Designing a nanobody against the antitoxin MqsA family

The target is a bacterial type II toxin-antitoxin system MqsA family antitoxin: MKCVICKQGQTHSGMTSVILERGKTTVVIKDVPAEVCENCGEYYLSEEVTEKVQELAEQAVRHGVEIEVLRYAA

The starting binder is this nanobody, numbered sequentially along its chain: ELQLVESGGGLVQAGGSLTVSCAASGRDFILQGMGWSRQAPGKERELVAGITSKGRTIYADTVKGRFTISRDNAKNTLYLQMNSLKPEDTAMYYCAAPGQSPSYPYEEYWGQGTQVTVSG

The two are predicted to dock like this:
């Protein structure tokens, strides 16, 4: 699909890392399925993937650490 | 629901500077890129600047070196700093973001816009 951010590139199915900050915690979620723009690298998550990413981030915050790195499917 | 509200537009002299802002709500702001587009009367809407979810910036050739896009994730606010303004920059400036999934291609959402007028 045409990228909405750069309006130049096409998106393709792929994987991306997502970095989120919640309170004092930085959460890095690896290997997230996404559509990725070939030109600017912007990612687009499905609603289902977005919900899981947000849930994983909330769980990581409850662990009380400053940085947590995890995999989407792990 | 994603909501975008632009502000900070106004009248400025050629060579001057202005900052416009876009307040975003109803979605996790950091999970998706955003951008600025503009439309002058009688012209098509054009991309001005974009910032990806990972922080990469994109600029139209007509504004490179003069405009800077940035965002404040704590305030869910997108900024466009405009320097060395020219009369050609006169337009309604819109904040834009992709819509909610599962749509492919994602719908593009716009605010109501903020008018920037450059006299000179």
């Amino acid at each position: 699909m045409k990228c909405v951010i750069c309006k130049q590139g096409q998106t393709h199915s792929g994987m991306t890392s997502v970095i989120l900050e919640r309170g004092k915690t930085t959460v890095v979620i690896k290997d997230v399925p996404a559509e990725v723009c070939e030109n600017c690298g912007e990612y687009y998550l499905s609603e289902e993937v977005t919900e899981k990413v947000q849930e994983l981030a909330e769980q990581a915050v409850r662990h009380g650490v400053e940085i947590e790195v995890l995999r989407y499917a792990a | 629901e994603l909501q975008l509200v632009e502000s900070g537009g106004g009248l400025v002299q050629a060579g001057g500077s202005l900052t416009v802002s876009c307040a975003a709500s109803g979605r996790d702001f950091i999970l998706q890129g955003m951008g600025w587009s503009r439309q002058a009367p009688g012209k098509e809407r054009e991309l001005v600047a974009g910032i990806t979810s990972k922080g990469r910036t994109i600029y139209a050739d007509t504004v490179k070196g003069r405009f800077t896009i940035s965002r404040d994730n704590a305030k869910n606010t997108l900024y466009l700093q405009m320097n060395s303004l020219k009369p050609e920059d006169t337009a309604m400036y819109y904040c834009a973001a992709p819509g909610q999934s599962p749509s492919y291609p994602y719908e593009e959402y716009w605010g109501q816009g903020t008018q920037v007028t450059v006299s000179g």

Every structure and outcome here is computed rather than measured, with each effect judged by comparing predicted interfaces.

Step 1. We begin with Q32N in the binder's CDR1, and the modelled interface improves. The glutamine only grazes target E42, Y43 and Y44, whereas the asparagine hydrogen-bonds to E42 and to the backbone of Y43. Nearby, binder F29 settles against target L20, R22 and A57. The amide is the same but sits on a shorter side chain, which may help the loop seat itself. Q32N is carried forward in the running best.

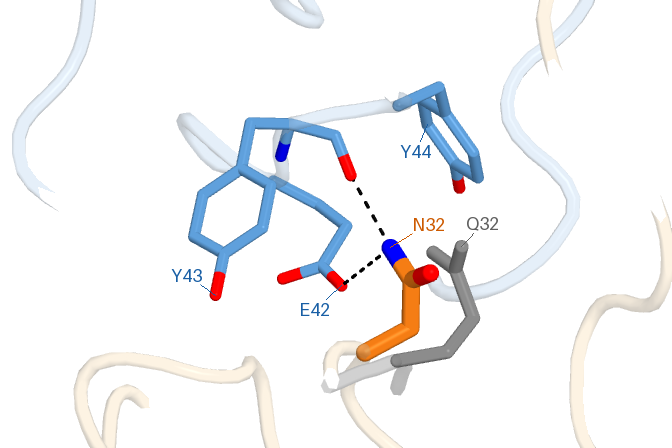
Q32N beside target E42, Y43 and Y44, with the old side chain in gray, the new one in orange and target residues in blue. The close-ups each come from a single predicted structure, whose polar contacts are dashed; only those that persist from model to model count as bonds in the text.

Step 2. F29L, also in CDR1, comes out about level in the prediction. The phenylalanine lies against target L20, R22, A57 and E58, while the leucine finds no lasting contact. We might expect that loss to cost something, so the contacts do not explain the tie. The running best keeps F29.

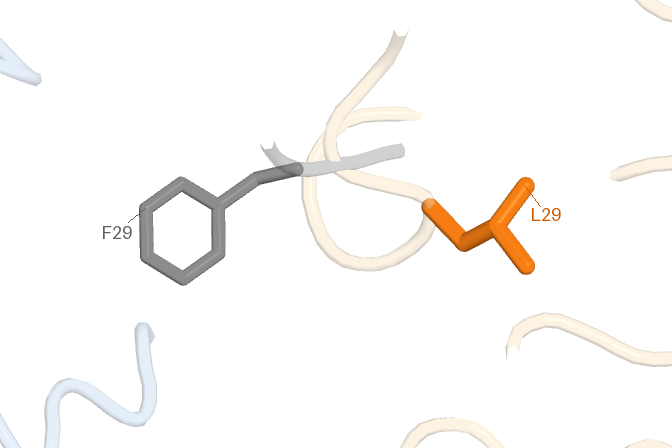
F29L, with the old binder laid onto the new pose and no target residue near enough to draw.

Step 3. With F29I/G33Y/E108D, spanning CDR1 and CDR3, the modelled interface deteriorates sharply. I29 loses the phenylalanine's packing, and the shorter D108 gives up target V4 and the salt bridge to target K7. Where G33 made a backbone hydrogen bond to target E42, the tyrosine rests on target V4 and Y44. The pose shifts: CDR1 picks up target T50, V53 and Q54, but binder L31 and N32 lose their hydrogen bonds. Bulk at position 33 is a plausible cause, though this step cannot separate the substitutions. None is kept.

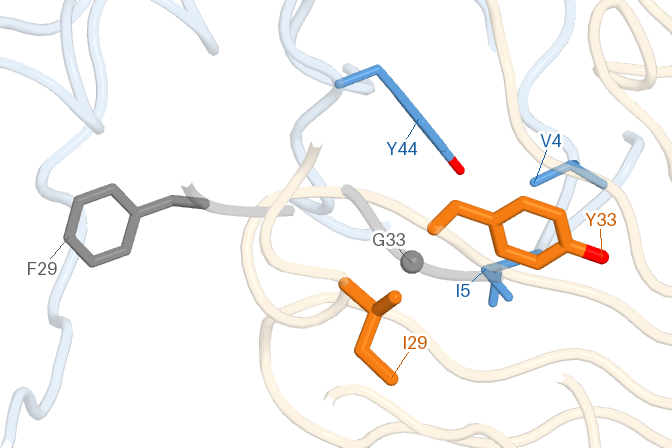
F29I and G33Y with target V4, I5 and Y44, the old binder laid onto the new pose.

Step 4. F29L/N32Q/K54L comes out behind in the prediction. In CDR1, L29 touches target Q54 in place of the phenylalanine's broad patch, while Q32 this time makes the same hydrogen bonds as the asparagine. In CDR2, K54 had hydrogen-bonded to target T16 and the S17 backbone and leaned on target Y43; leucine, with no polar group on its side chain, simply meets target I19. Since F29L alone was neutral and Q32N helped, suspicion falls on the reversal at 32 and the missing lysine. The running best stands.

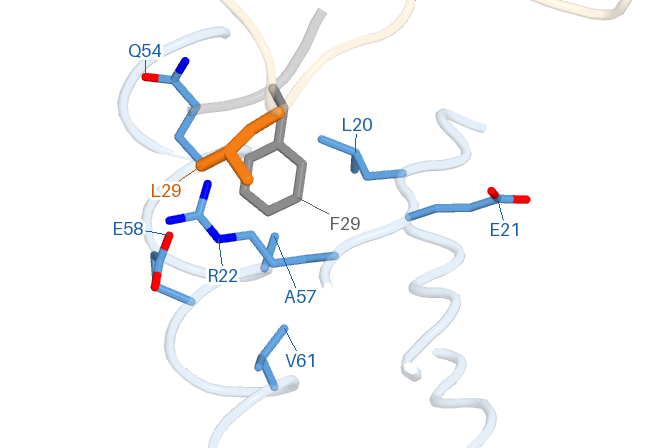
F29L among target L20, E21, R22, Q54, A57, E58 and V61.

Step 5. Now G33I, alone in CDR1, falls far behind in the prediction. The glycine hydrogen-bonds through its backbone to target E42, and with isoleucine there the binder can no longer be placed reliably. That leaves no new contacts to read, but a reasonable inference is that such a close backbone approach leaves little room for a side chain. G33 stays.

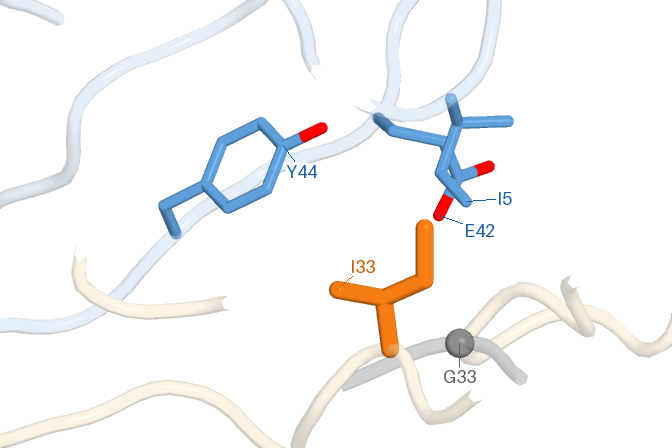
G33I with target I5, E42 and Y44.

Step 6. S53V/R56K/Y106L improves the modelled interface. In CDR2, V53 keeps the backbone hydrogen bond to target E42 and the contact with target Y43, trading the serine's side-chain bond for packing against E42. K56, like the arginine, bonds to the backbone of target N39 and rests on target C40. In CDR3, L106 retains target Y44 and exchanges target M1 for V4. Binder L31 and K54 lose hydrogen bonds to target Y43 and S17, respectively. Snugger nonpolar packing may outweigh those losses, although no single substitution can take the credit. All three enter the running best.

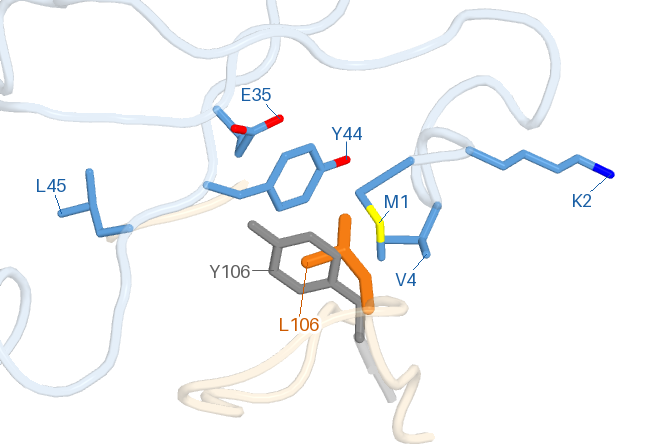
Y106L with target M1, K2, V4, E35, Y44 and L45.

Step 7. After P98A in CDR3, the modelled interface deteriorates badly. The proline nestles against target V4, I5 and Y44, and the alanine variant has no dependable docked position. Proline offers a nonpolar ring and also restricts the backbone, so alanine may both underfill this hydrophobic patch and loosen the loop. We keep P98.

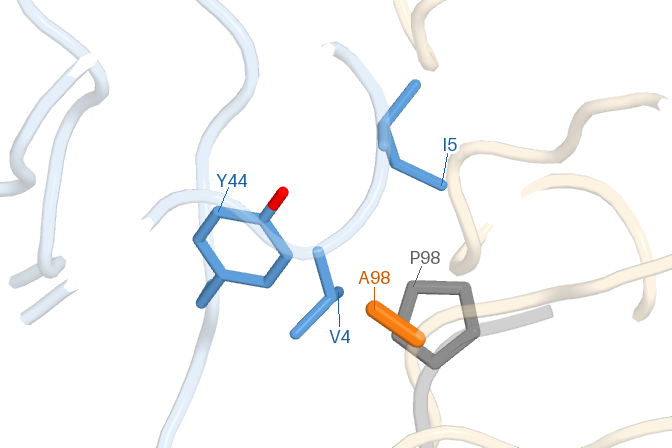
P98A with target V4, I5 and Y44.

Step 8. E108L, further along CDR3, comes out far behind in the prediction. The glutamate forms a salt bridge with target K7, which an uncharged leucine cannot do, and the placement of the whole binder becomes uncertain. The charge pair probably helps anchor this end of the loop. E108 remains in the running best.

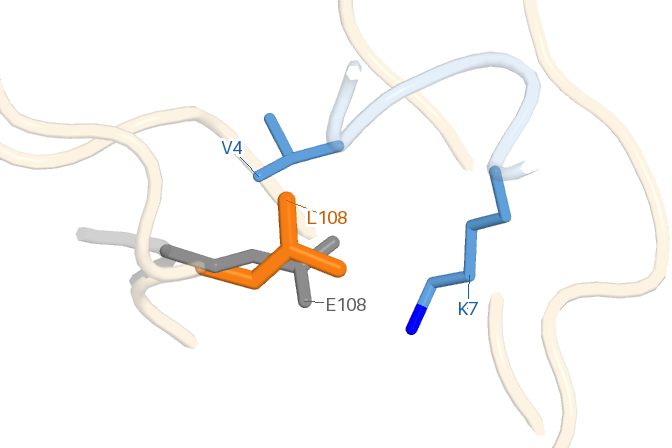
E108L with target V4 and K7.

Step 9. Back in CDR1, N32E makes the modelled interface deteriorate steeply. The asparagine's hydrogen bonds to target E42 and the Y43 backbone disappear, and the glutamate scarcely reaches E42. Binder I30 and L31 gain contacts with target L20 and V53, but binder F29 leaves target L20 and R22. Replacing a hydrogen-bond donor with a negative charge beside an acidic residue is the likely trouble. N32 is retained.

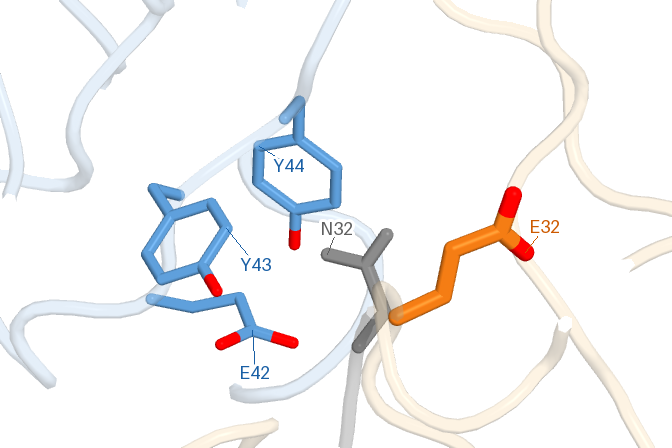
N32E with target E42, Y43 and Y44.

Step 10. P105I in CDR3 puts the design behind in the prediction. In the running best, this proline has no persistent contact with the target. The isoleucine just brushes target M1, and binder Y104 gains a contact with target S46. The contacts do not account for the setback; perhaps the proline matters for the shape of the loop. It stays in place.

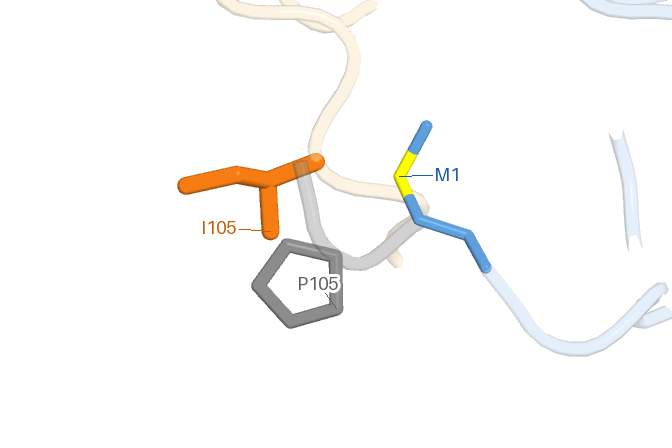
P105I with target M1.

Step 11. With F29P in CDR1, the modelled interface deteriorates. The phenylalanine now spreads across target L20, E21, R22, A57 and E58, and proline holds on to none of them, although binder I30 moves against L20. Leucine also lost this patch in step 2, without a penalty, so proline's constraint on the backbone may be part of the cost. The running best is unchanged.

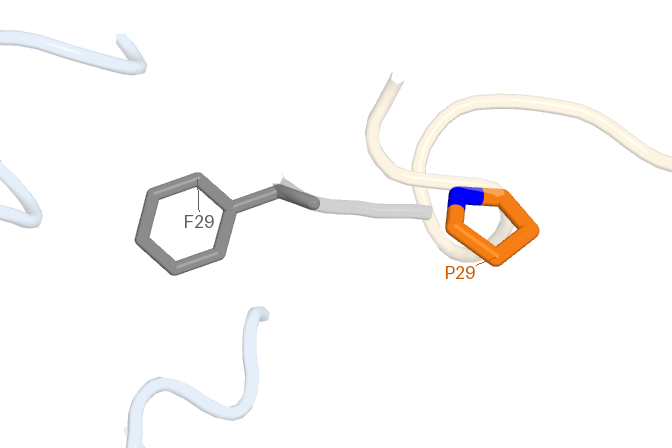
F29P, with the old binder laid onto the new pose and no target residue within drawing range.

Step 12. V53H in CDR2 lands far behind in the prediction. Locally, the histidine keeps the valine's contacts with target E42 and Y43 and even adds a hydrogen bond to E42, while binder L31 regains its bond to Y43. Binder F29, however, comes away from target L20 and R22. The larger ring may disturb how neighboring CDR1 sits, so an added hydrogen bond is no guarantee of a better interface. We stay with V53.

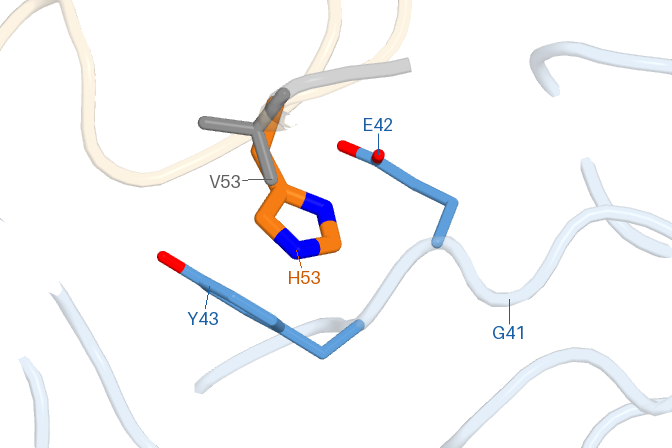
V53H with target G41, E42 and Y43.

Step 13. L31G/K56R/E108A changes every CDR, and the modelled interface deteriorates severely. No trustworthy arrangement of the complex emerges. Glycine removes the side chain that lay against target L20, T50 and Q54, and alanine removes the charge that paired with target K7. Arginine at 56 has already made the same contacts as lysine, so it is the least likely culprit. The lost charge echoes step 8, but we cannot divide the blame. The set is dropped.

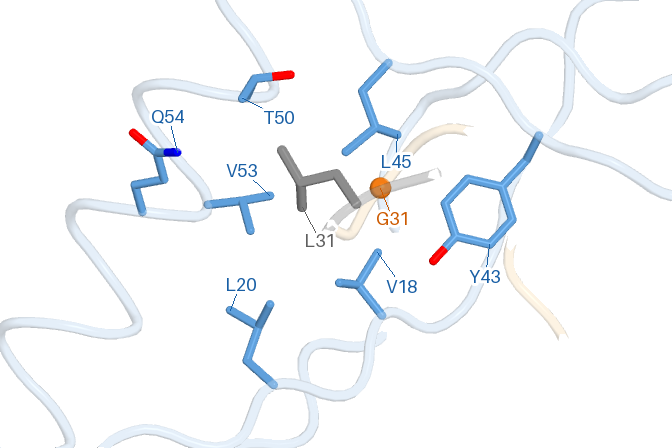
L31G with target V18, L20, Y43, L45, T50, V53 and Q54.

Step 14. G33S/K56R/I58Y, across CDR1 and CDR2, comes out far behind in the prediction. In the running best, G33 bonds to target E42, K56 engages target N39 and C40, and I58 sits on target C6; the variant cannot be positioned with any confidence. Even serine may be too large at 33, or the tyrosine may crowd C6, but neither is tested alone. Nothing is carried forward.

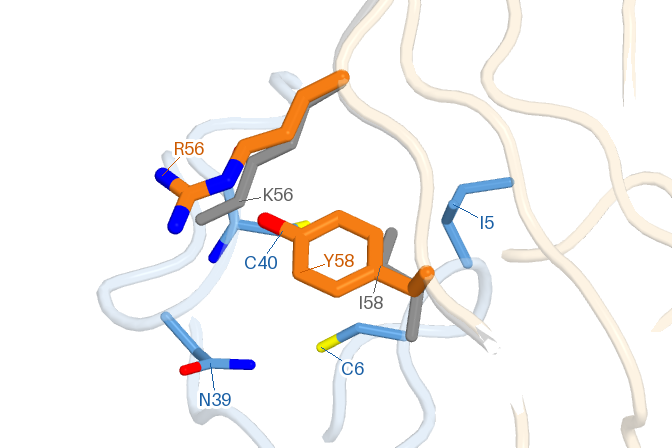
I58Y and K56R with target I5, C6, N39 and C40, the variant laid onto the earlier design's pose.

Step 15. P102Y in CDR3 comes out ahead in the prediction. The proline only skims target E47. The tyrosine lies against target E35, Y44, L45 and S46, and its backbone hydrogen-bonds to the backbone of L45. Binder S101 also gains target E47, and binder K54 recovers its bond to the backbone of target S17. Removing proline may free the main chain to pair with the target, while the new side chain covers more surface. P102Y joins the running best.

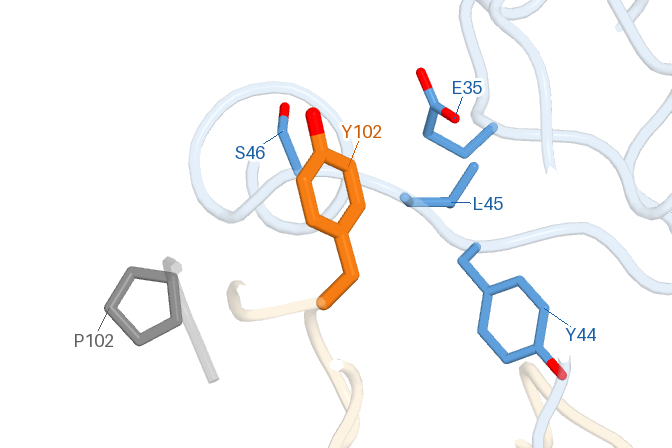
P102Y with target E35, Y44, L45 and S46, the old binder laid onto the new pose.

Step 16. At the same position, Y102F makes the modelled interface deteriorate greatly. Phenylalanine lacks only the hydroxyl, and it preserves the tyrosine's packing and backbone bond while adding target M1. The losses appear over in CDR1, where binder D28 gives up a backbone hydrogen bond to target R22 and binder F29 leaves target A57 and E58. The hydroxyl may suit the polar surroundings of target E35 and S46, but the local contacts do not explain so large an effect. Y102 is kept.

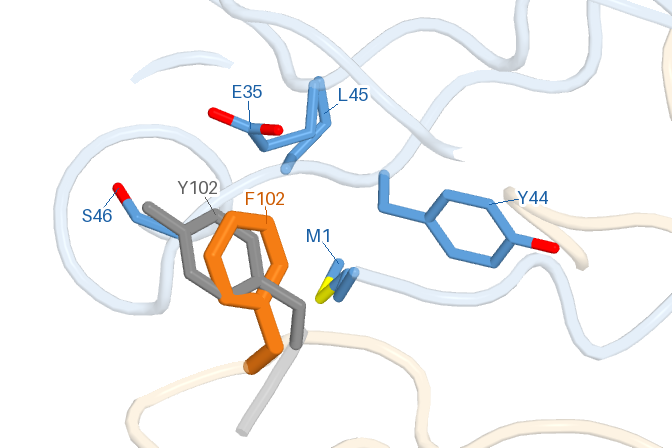
Y102F with target M1, E35, Y44, L45 and S46.

Step 17. G50W in CDR2 leaves the design far behind in the prediction. The glycine makes only glancing contact with target I5, and with tryptophan the binder finds no convincing position on the target. The large indole ring probably does not fit the space available, and G50 stays.

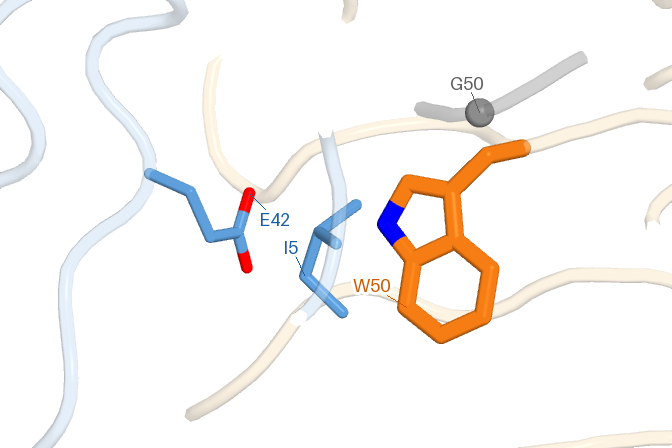
G50W with target I5 and E42.

The best design overall is the one from step 15. It carries Q32N/S53V/R56K/P102Y/Y106L, has a confidently modelled interface and comes out far ahead of the starting nanobody in the prediction.

Its sequence is: ELQLVESGGGLVQAGGSLTVSCAASGRDFILNGMGWSRQAPGKERELVAGITVKGKTIYADTVKGRFTISRDNAKNTLYLQMNSLKPEDTAMYYCAAPGQSYSYPLEEYWGQGTQVTVSG

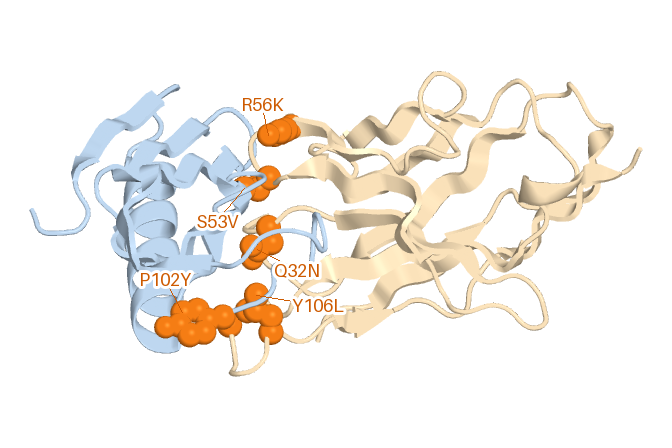
The whole final complex, with the target in pale blue, the binder in pale orange and side chains that differ from the start as orange spheres.

So what does this target want from a binder? Around target E42, Y43 and Y44, the predictions favor a close approach with compact residues: asparagine at binder position 32 for hydrogen bonding, glycine at 33, and valine at 53, which arrived together with K56 and L106. Binder K54 and K56 supply hydrogen bonds near target T16 and N39. Binder F29 and L31 offer nonpolar side chains around target L20, although leucine at 29 does about as well when tried alone.

In the binder's CDR3, the predictions favor proline at 98 on the hydrophobic patch of target V4, I5 and Y44, with L106 alongside. They also favor tyrosine at 102, hydroxyl included, next to target L45, and glutamate at 108 to pair with target K7.

They argue against bulk at binder positions 33, 50 and 53, a negative charge at 32, and losing the charge at 108. Proline has to be judged site by site: the predictions favor keeping it at 98 and 105, replacing it with tyrosine at 102, and keeping it out of 29.